The starting design is an antibody Fv modelled against a bacterial GIY-YIG domain-containing protein, where it sits across a strand and a neighbouring helical surface.

Target: MFHYVYVLESLKNSSLYVGLTKNLKTRLQEHNRGLNFSTKSHKPWRIVYCEAFLNGDDAVRRERYLKTNQGARLLKRMLKEYFYSKRLKN

Starting design: VH: QVQLVQSGAEVKKPGASVKVSCKAFGYTFTGYYIHWVRQAPGQGLEWVGWIDPNSGDTNYAQKFQGRVTMTRDTSISTAYMELSRLRSDDTAVYYCARLLQLYWAGDDGQYWGQGTMVTVSS VL: DIQMTQSPSSVSASVGDRVTIACRASQSVSNFLNWYQQRPGKAPQLLIYAASNLESGVPSRFSGSGSGTDFTLTINSLQPEDFATYYCQQDYDDNVTFGGGTKLEIK

Co-folded model of the target and the binder:
Amino acid sequence: MFHYVYVLESLKNSSLYVGLTKNLKTRLQEHNRGLNFSTKSHKPWRIVYCEAFLNGDDAVRRERYLKTNQGARLLKRMLKEYFYSKRLKN
Amino acid sequence: QVQLVQSGAEVKKPGASVKVSCKAFGYTFTGYYIHWVRQAPGQGLEWVGWIDPNSGDTNYAQKFQGRVTMTRDTSISTAYMELSRLRSDDTAVYYCARLLQLYWAGDDGQYWGQGTMVTVSS
Amino acid sequence: DIQMTQSPSSVSASVGDRVTIACRASQSVSNFLNWYQQRPGKAPQLLIYAASNLESGVPSRFSGSGSGTDFTLTINSLQPEDFATYYCQQDYDDNVTFGGGTKLEIK
Repeated sequence: MFHYVYVLESLKNSSLYVGLTKNLKTRLQEHNRGLNFSTKSHKPWRIVYCEAFLNGDDAVRRERYLKTNQGARLLKRMLKEYFYSKRLKN
Repeated sequence: QVQLVQSGAEVKKPGASVKVSCKAFGYTFTGYYIHWVRQAPGQGLEWVGWIDPNSGDTNYAQKFQGRVTMTRDTSISTAYMELSRLRSDDTAVYYCARLLQLYWAGDDGQYWGQGTMVTVSS
Repeated sequence: DIQMTQSPSSVSASVGDRVTIACRASQSVSNFLNWYQQRPGKAPQLLIYAASNLESGVPSRFSGSGSGTDFTLTINSLQPEDFATYYCQQDYDDNVTFGGGTKLEIK
């Protein structure tokens, strides 16, 4: 069973959230039902990036890294085309 | 309550150095970059660089590369900016600021210090 | 570095007017564009983040739009406290850059 490190983007205000779960579908539903304190104010959310790790400790280190300033800079680069394509829709 | 408090005004001669401090209150100092931004009299805002207080890593605007050093002391939640080989056109108000980091949910905005006037005159 | 060009550099307007300020980036910054208000003698204050989101406590007469390279700050029905200098700022790149500023003066 994989551990998923995932990144959400708010459809309301484009804010970002990083989390860790073994079940992406269930966790996304929880966010969109307002069951998470950090994400309830800016529902709805969609997953824009995820990584899968077989080992849970590797996933935890990665989740922590993506929350750092260096991890955030990497994420901006990895999702460059995603952020570009948003301005193609009116 | 988040607050950034800077050291007092400085008057320096050309060729000297200045070191401005920025003490952080009301949040986990190591969790957020500290940016330095300056503004010469009657001019716009100019970014000098940032420091990551957790790692000590820095990123400087190219204009200041080789003349600026940013440091911190995590035991007293204080960031420092030192600018060397001062010139008259370095006369400015120098701000420290905690700017937004990628708009993460749950983060609560920006905070600016009160500014430090540095005057460089012969 | 990503250059940010603001226009106009200054504008004269009356209370009640609608004012539009433009900001152009030399390359795409996606929605990583912030707007600041600076009153004389004060530090800048964040108005708009991520191109279009109002910071807490900012009046609804302020709005931001755009993405990529072209961004607009709009102030509907100017108030006396709105006469200030406005800056755009990108944080898409590791290097932060500000626009040159737009001074809004009372006519």

Binder residues carry H: or L: for the heavy or light chain, and target residues have no prefix. Numbering runs sequentially along each chain. CDR-H3 pairs backbone to backbone with the strand at L16, while the other heavy-chain loops face N69, Q70 and R73. The light chain covers K76, K80, F83 and Y84. All structures and binding effects here are computed, and it would take experiments to confirm them.

The first variant is L:S30->R in CDR-L1, where the serine rests on F83 and hydrogen bonds to its backbone. Predicted affinity is far lower. The model cannot place this variant reliably, so any explanation is an inference, but arginine is probably too long for the spot and brings positive charge close to R87.

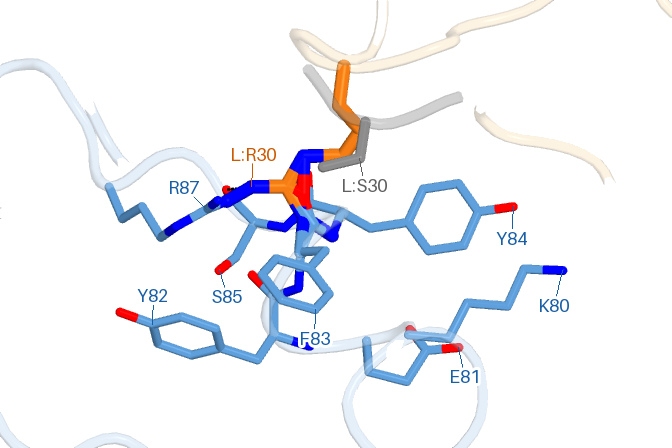
L:S30->R beside target residues including F83, Y84 and R87, with the old side chain gray, the new one orange and the target blue. Each close-up shows one of several predicted models, with close polar atoms joined by dashes; some don't hold up in repeat predictions, and the text doesn't count them.

H:D52->M replaces a CDR-H2 aspartate that only grazes N69. Computed binding goes down sharply, and no dependable pose emerges. So slight a contact does not explain the loss, though the aspartate may support its loop or complement the target's positive charge.

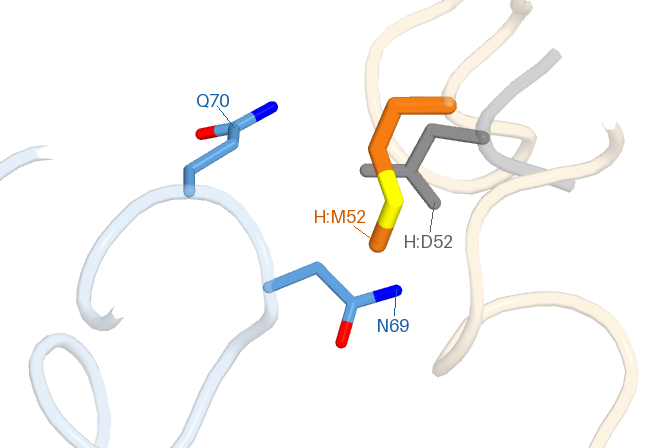
H:D52->M with target N69 and Q70.

In CDR-L1, L:F32->H changes a ring that lies against K76 and F83. This variant is expected to be a much weaker binder than the starting design. Its contacts are uncertain, but the smaller, more polar histidine likely makes a poorer partner for a phenyl ring and the hydrocarbon stem of a lysine.

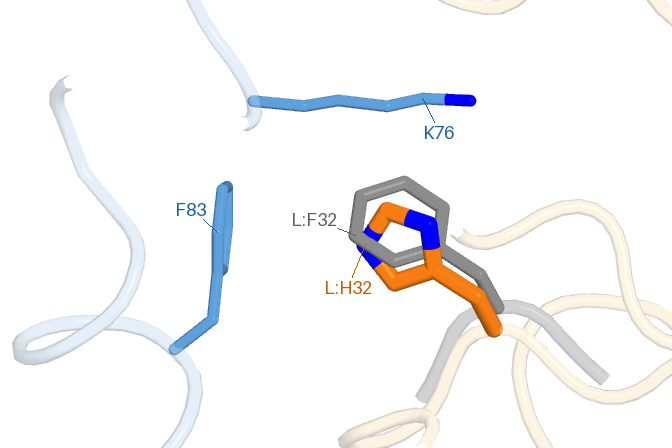
L:F32->H overlaid on the earlier design's pose, with K76 and F83.

L:D91->E lengthens a CDR-L3 residue whose backbone hydrogen bonds to K76. The calculation disfavors it and leaves its placement unclear. Since the charge is unchanged, the extra methylene may disturb the loop shape that presents this backbone.

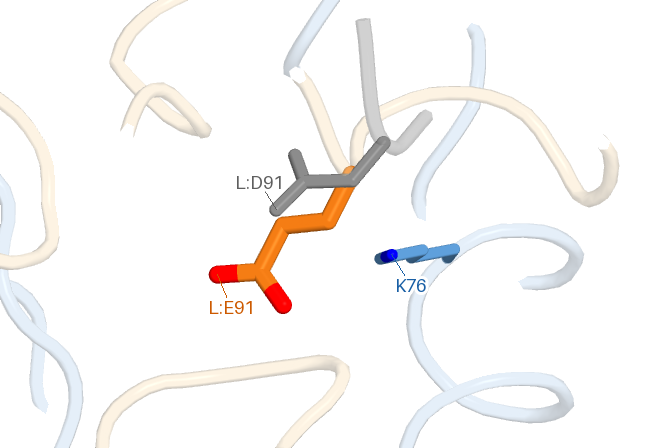
L:D91->E next to target K76.

H:A105->P alters a CDR-H3 alanine that touches W45 and shares a main-chain hydrogen bond with L16. The mutation is predicted to be severely damaging. There is no trustworthy structure to inspect, but proline lacks an amide hydrogen and restricts the backbone, and either could spoil the strand pairing.

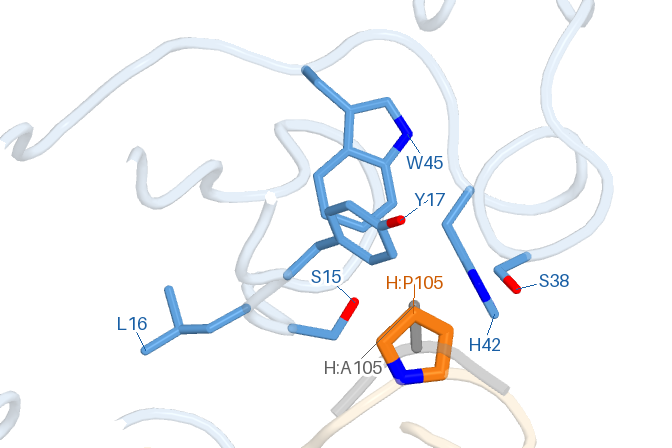
H:A105->P with target L16, Y17 and W45 among its neighbours.

Over in CDR-H1, H:Y33->S removes a ring that leans on N69. This is predicted to be tolerated, with essentially no change, so the starting design remains the current lead. Serine still touches N69 and hydrogen bonds to both N69 and R73. Those polar contacts plausibly make up for the missing ring.

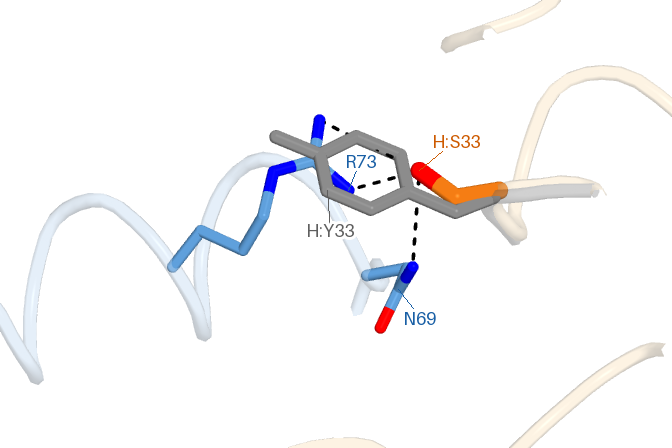
H:Y33->S with N69 and R73, the old binder overlaid on the new pose.

H:A105->D returns to the alanine that pairs with L16 and contacts W45. Computed binding drops steeply, and the bound arrangement is unresolved. A carboxylate is probably costly to bury against tryptophan. Taken with the proline result, this suggests a need for a small nonpolar residue with a free backbone NH.

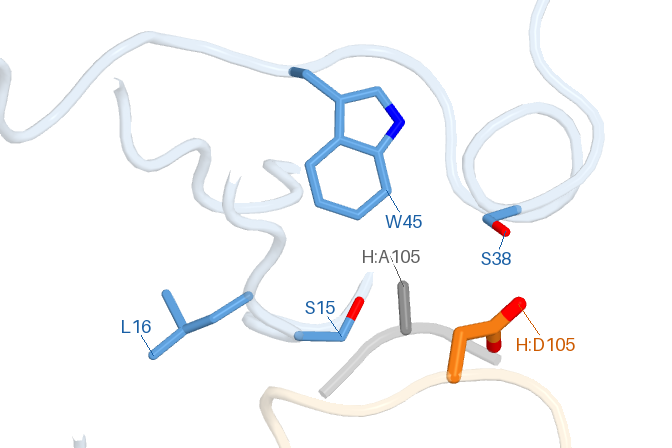
H:A105->D overlaid on the earlier design's pose, with S15, L16, S38 and W45.

Nearby, H:L102->T shortens a leucine nestled among L16, A72 and K76. Predicted affinity is much lower. The model settles on no convincing complex, but a short, polar threonine would presumably underfill this greasy space between strand and helix.

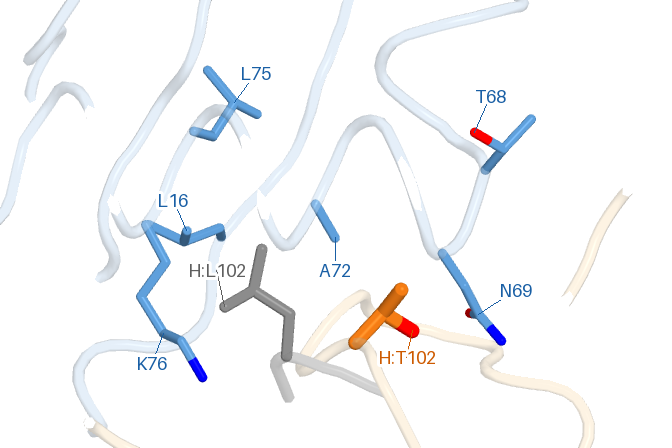
H:L102->T among target residues including L16, A72, L75 and K76.

L:N31->H modifies a CDR-L1 asparagine in marginal contact with S14. The variant is expected to be a weaker binder, and its pose is uncertain. The original contact offers little explanation, although a ring may be awkward to accommodate in this loop.

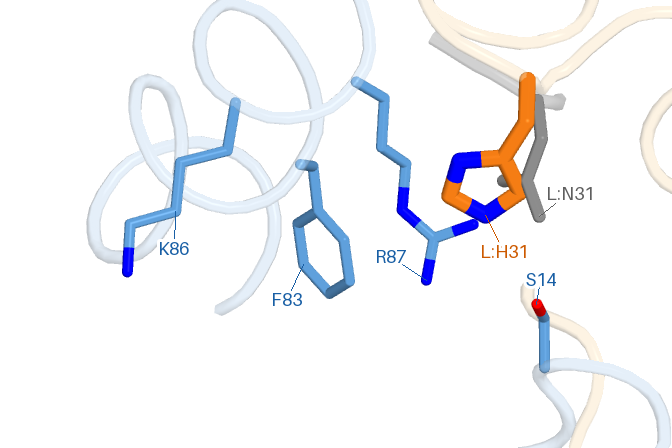
L:N31->H with target S14, F83, K86 and R87.

H:W104->H swaps out the CDR-H3 tryptophan lying along L16, Y17 and V18. It is strongly disfavored by the calculation. New contacts cannot be assigned with confidence, but histidine likely covers too little of the strand to replace the broad indole.

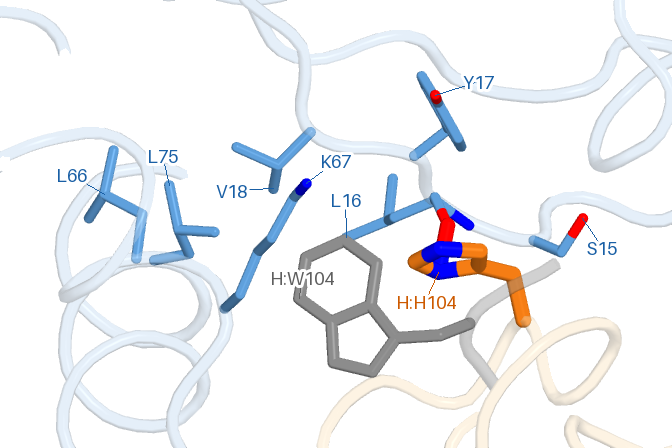
H:W104->H near target L16, Y17, V18, L66 and L75.

H:L102->H puts a ring where leucine meets L16, A72 and K76. Computed binding goes down a long way, with no reliable pose, and the starting design is still the current lead. Threonine and histidine differ in size but are both polar, which suggests that this site depends on leucine's hydrophobicity as well as its shape.

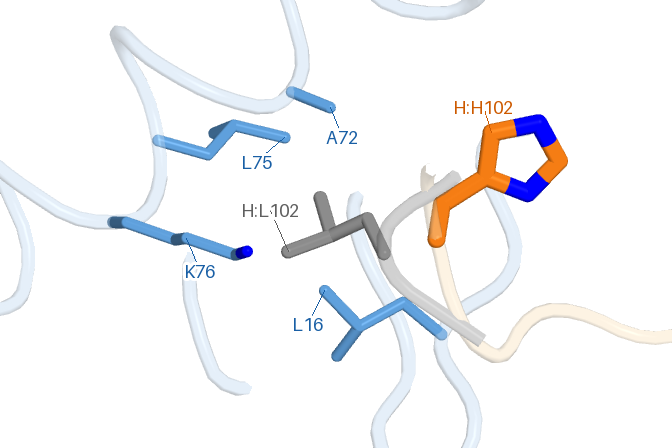
H:L102->H with target L16, A72, L75 and K76.

H:Y33->E places an acid where the tyrosine rests on N69. Predicted affinity is higher, and this variant becomes the current lead. Glutamate keeps the N69 contact and forms a salt bridge with R73, while H:A105 picks up contact with Y17. Serine also reached R73 and only broke even, so the negative charge is the likely source of the gain.

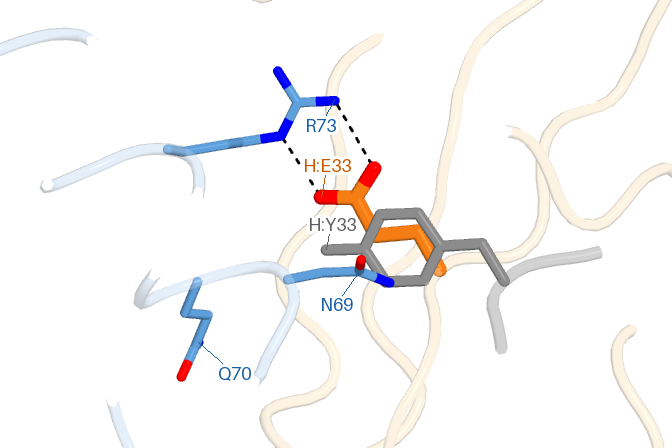
H:Y33->E with target N69, Q70 and R73.

On that background, L:F32->M trades the ring against K76 and F83 for a flexible chain. The change is predicted to be highly damaging and gives no well-defined complex. Methionine is nonpolar and histidine aromatic, yet neither substitutes, so the site seems to need both properties together.

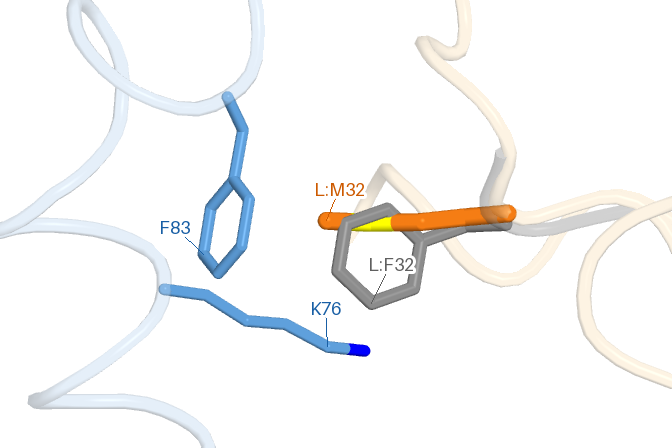
L:F32->M overlaid on the earlier design's pose, with K76 and F83.

H:Q101->V changes a CDR-H3 glutamine that lies against N69, A72 and R73, hydrogen bonds to R73, and engages K76 through its backbone. Computed binding goes up, and the mutation joins H:E33 in the current lead. Valine keeps the packing and the backbone bond while giving up the bond to R73. Elsewhere, L:D93 gains a salt bridge with K80, and L:S30 loses a hydrogen bond to R87. A compact nonpolar side chain probably covers this helical patch at a lower cost in desolvation and flexibility.

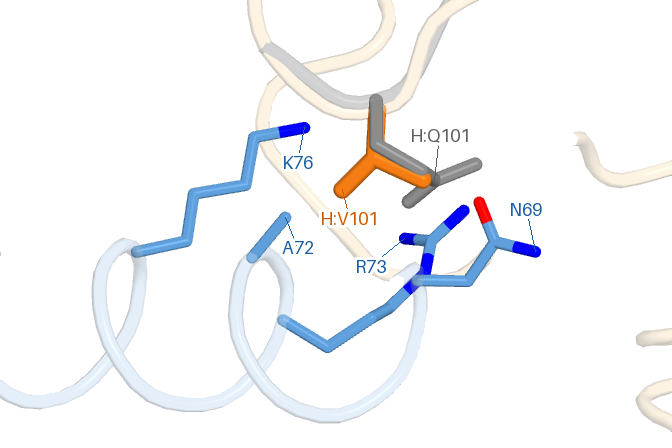
H:Q101->V with target N69, A72, R73 and K76.

L:S30->A removes the hydroxyl from a serine that, in the current lead, touches F83 and R87 and hydrogen bonds to the F83 backbone. The variant is expected to be a much stronger binder and takes over as the current lead. Alanine sits against F83 and Y84, and the surrounding contacts shift. H:W104 reaches A72, L:N31 meets F83, and L:Y49 replaces L:N53 in bonding to the N13 backbone. Packing is lost between H:D52 and N69 and between L:S28 and Y84. Given the arginine result, a small nonpolar group appears to let the loop settle against the two aromatic residues.

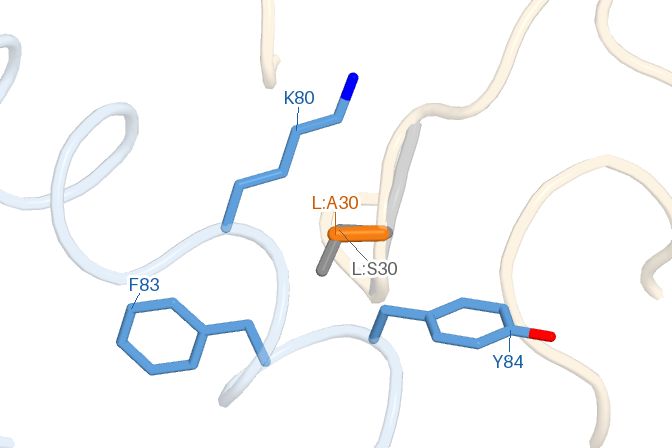
L:S30->A with K80, F83 and Y84, the old binder overlaid on the new pose.

H:V101->Q restores glutamine where valine contacts N69, A72 and R73 and makes a backbone bond to K76. Predicted affinity is far lower than for the current lead, so valine stays. Glutamine retains those contacts and adds hydrogen bonds to R73 and K76, and L:D94 now packs against R73, but H:W104 loses A72. Both directions of this swap suggest that nonpolar fit matters more here than extra hydrogen bonds, which must repay the cost of shedding water.

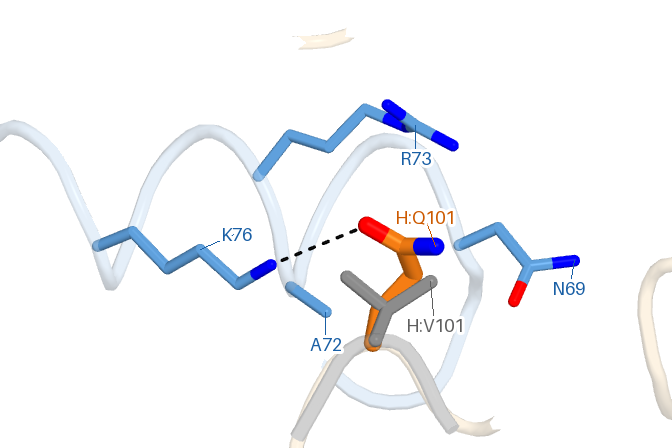
H:V101->Q with target N69, A72, R73 and K76.

L:S28->Y enlarges a CDR-L1 serine whose backbone hydrogen bonds to K80. The mutation is disfavored by the calculation and is not kept. Tyrosine loses that bond and only brushes K86 and R87. L:N53 gains packing and a hydrogen bond at N13 but releases S14, while the contacts of L:N31 with F83 and of L:Y49 with N13 disappear. The bulky ring may nudge the light chain out of position while offering little in return.

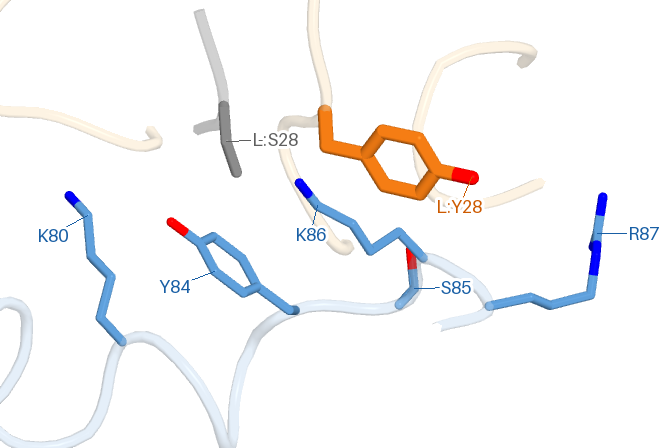
L:S28->Y with target K80, Y84, S85, K86 and R87.

The best design overall carries H:Y33->E, H:Q101->V and L:S30->A. Its interface is modelled with confidence, and its predicted affinity is far higher than that of the starting design.

Final design: VH: QVQLVQSGAEVKKPGASVKVSCKAFGYTFTGYEIHWVRQAPGQGLEWVGWIDPNSGDTNYAQKFQGRVTMTRDTSISTAYMELSRLRSDDTAVYYCARLLVLYWAGDDGQYWGQGTMVTVSS VL: DIQMTQSPSSVSASVGDRVTIACRASQSVANFLNWYQQRPGKAPQLLIYAASNLESGVPSRFSGSGSGTDFTLTINSLQPEDFATYYCQQDYDDNVTFGGGTKLEIK

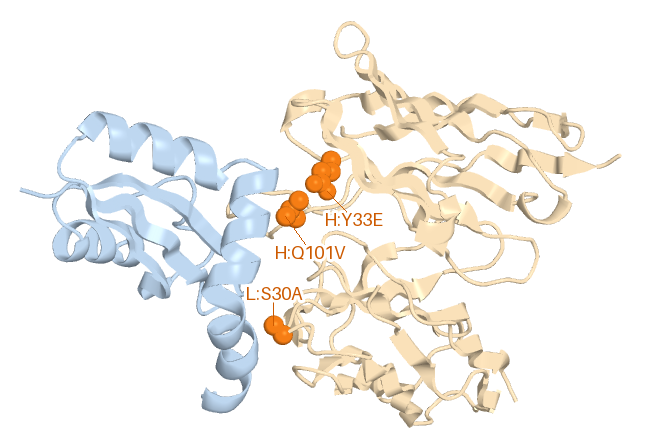
The whole final complex, with the target pale blue, the binder pale orange and the side chains that differ from the start as orange spheres.

For this target, the predictions favor a CDR-H3 that pairs with L16 through the backbones of H:Y103 and H:A105 and surrounds that pairing with nonpolar side chains. That means a compact valine at H:101, leucine at H:102, a broad tryptophan at H:104 and a small alanine at H:105. Around F83 and Y84, they favor alanine at L:30 and a phenyl ring at L:32. The basic helical face is best met by acids, with H:E33 and L:D94 bridging to R73, and by backbone hydrogen bonds from L:D91 to K76 and from L:S28 to K80.

The calculations argue against polar or charged replacements in the hydrophobic part of CDR-H3, proline in the strand pairing, and added bulk at L:28, L:30 or L:31. They also favor keeping the aspartates at H:52 and L:91, even though their modelled contacts look modest.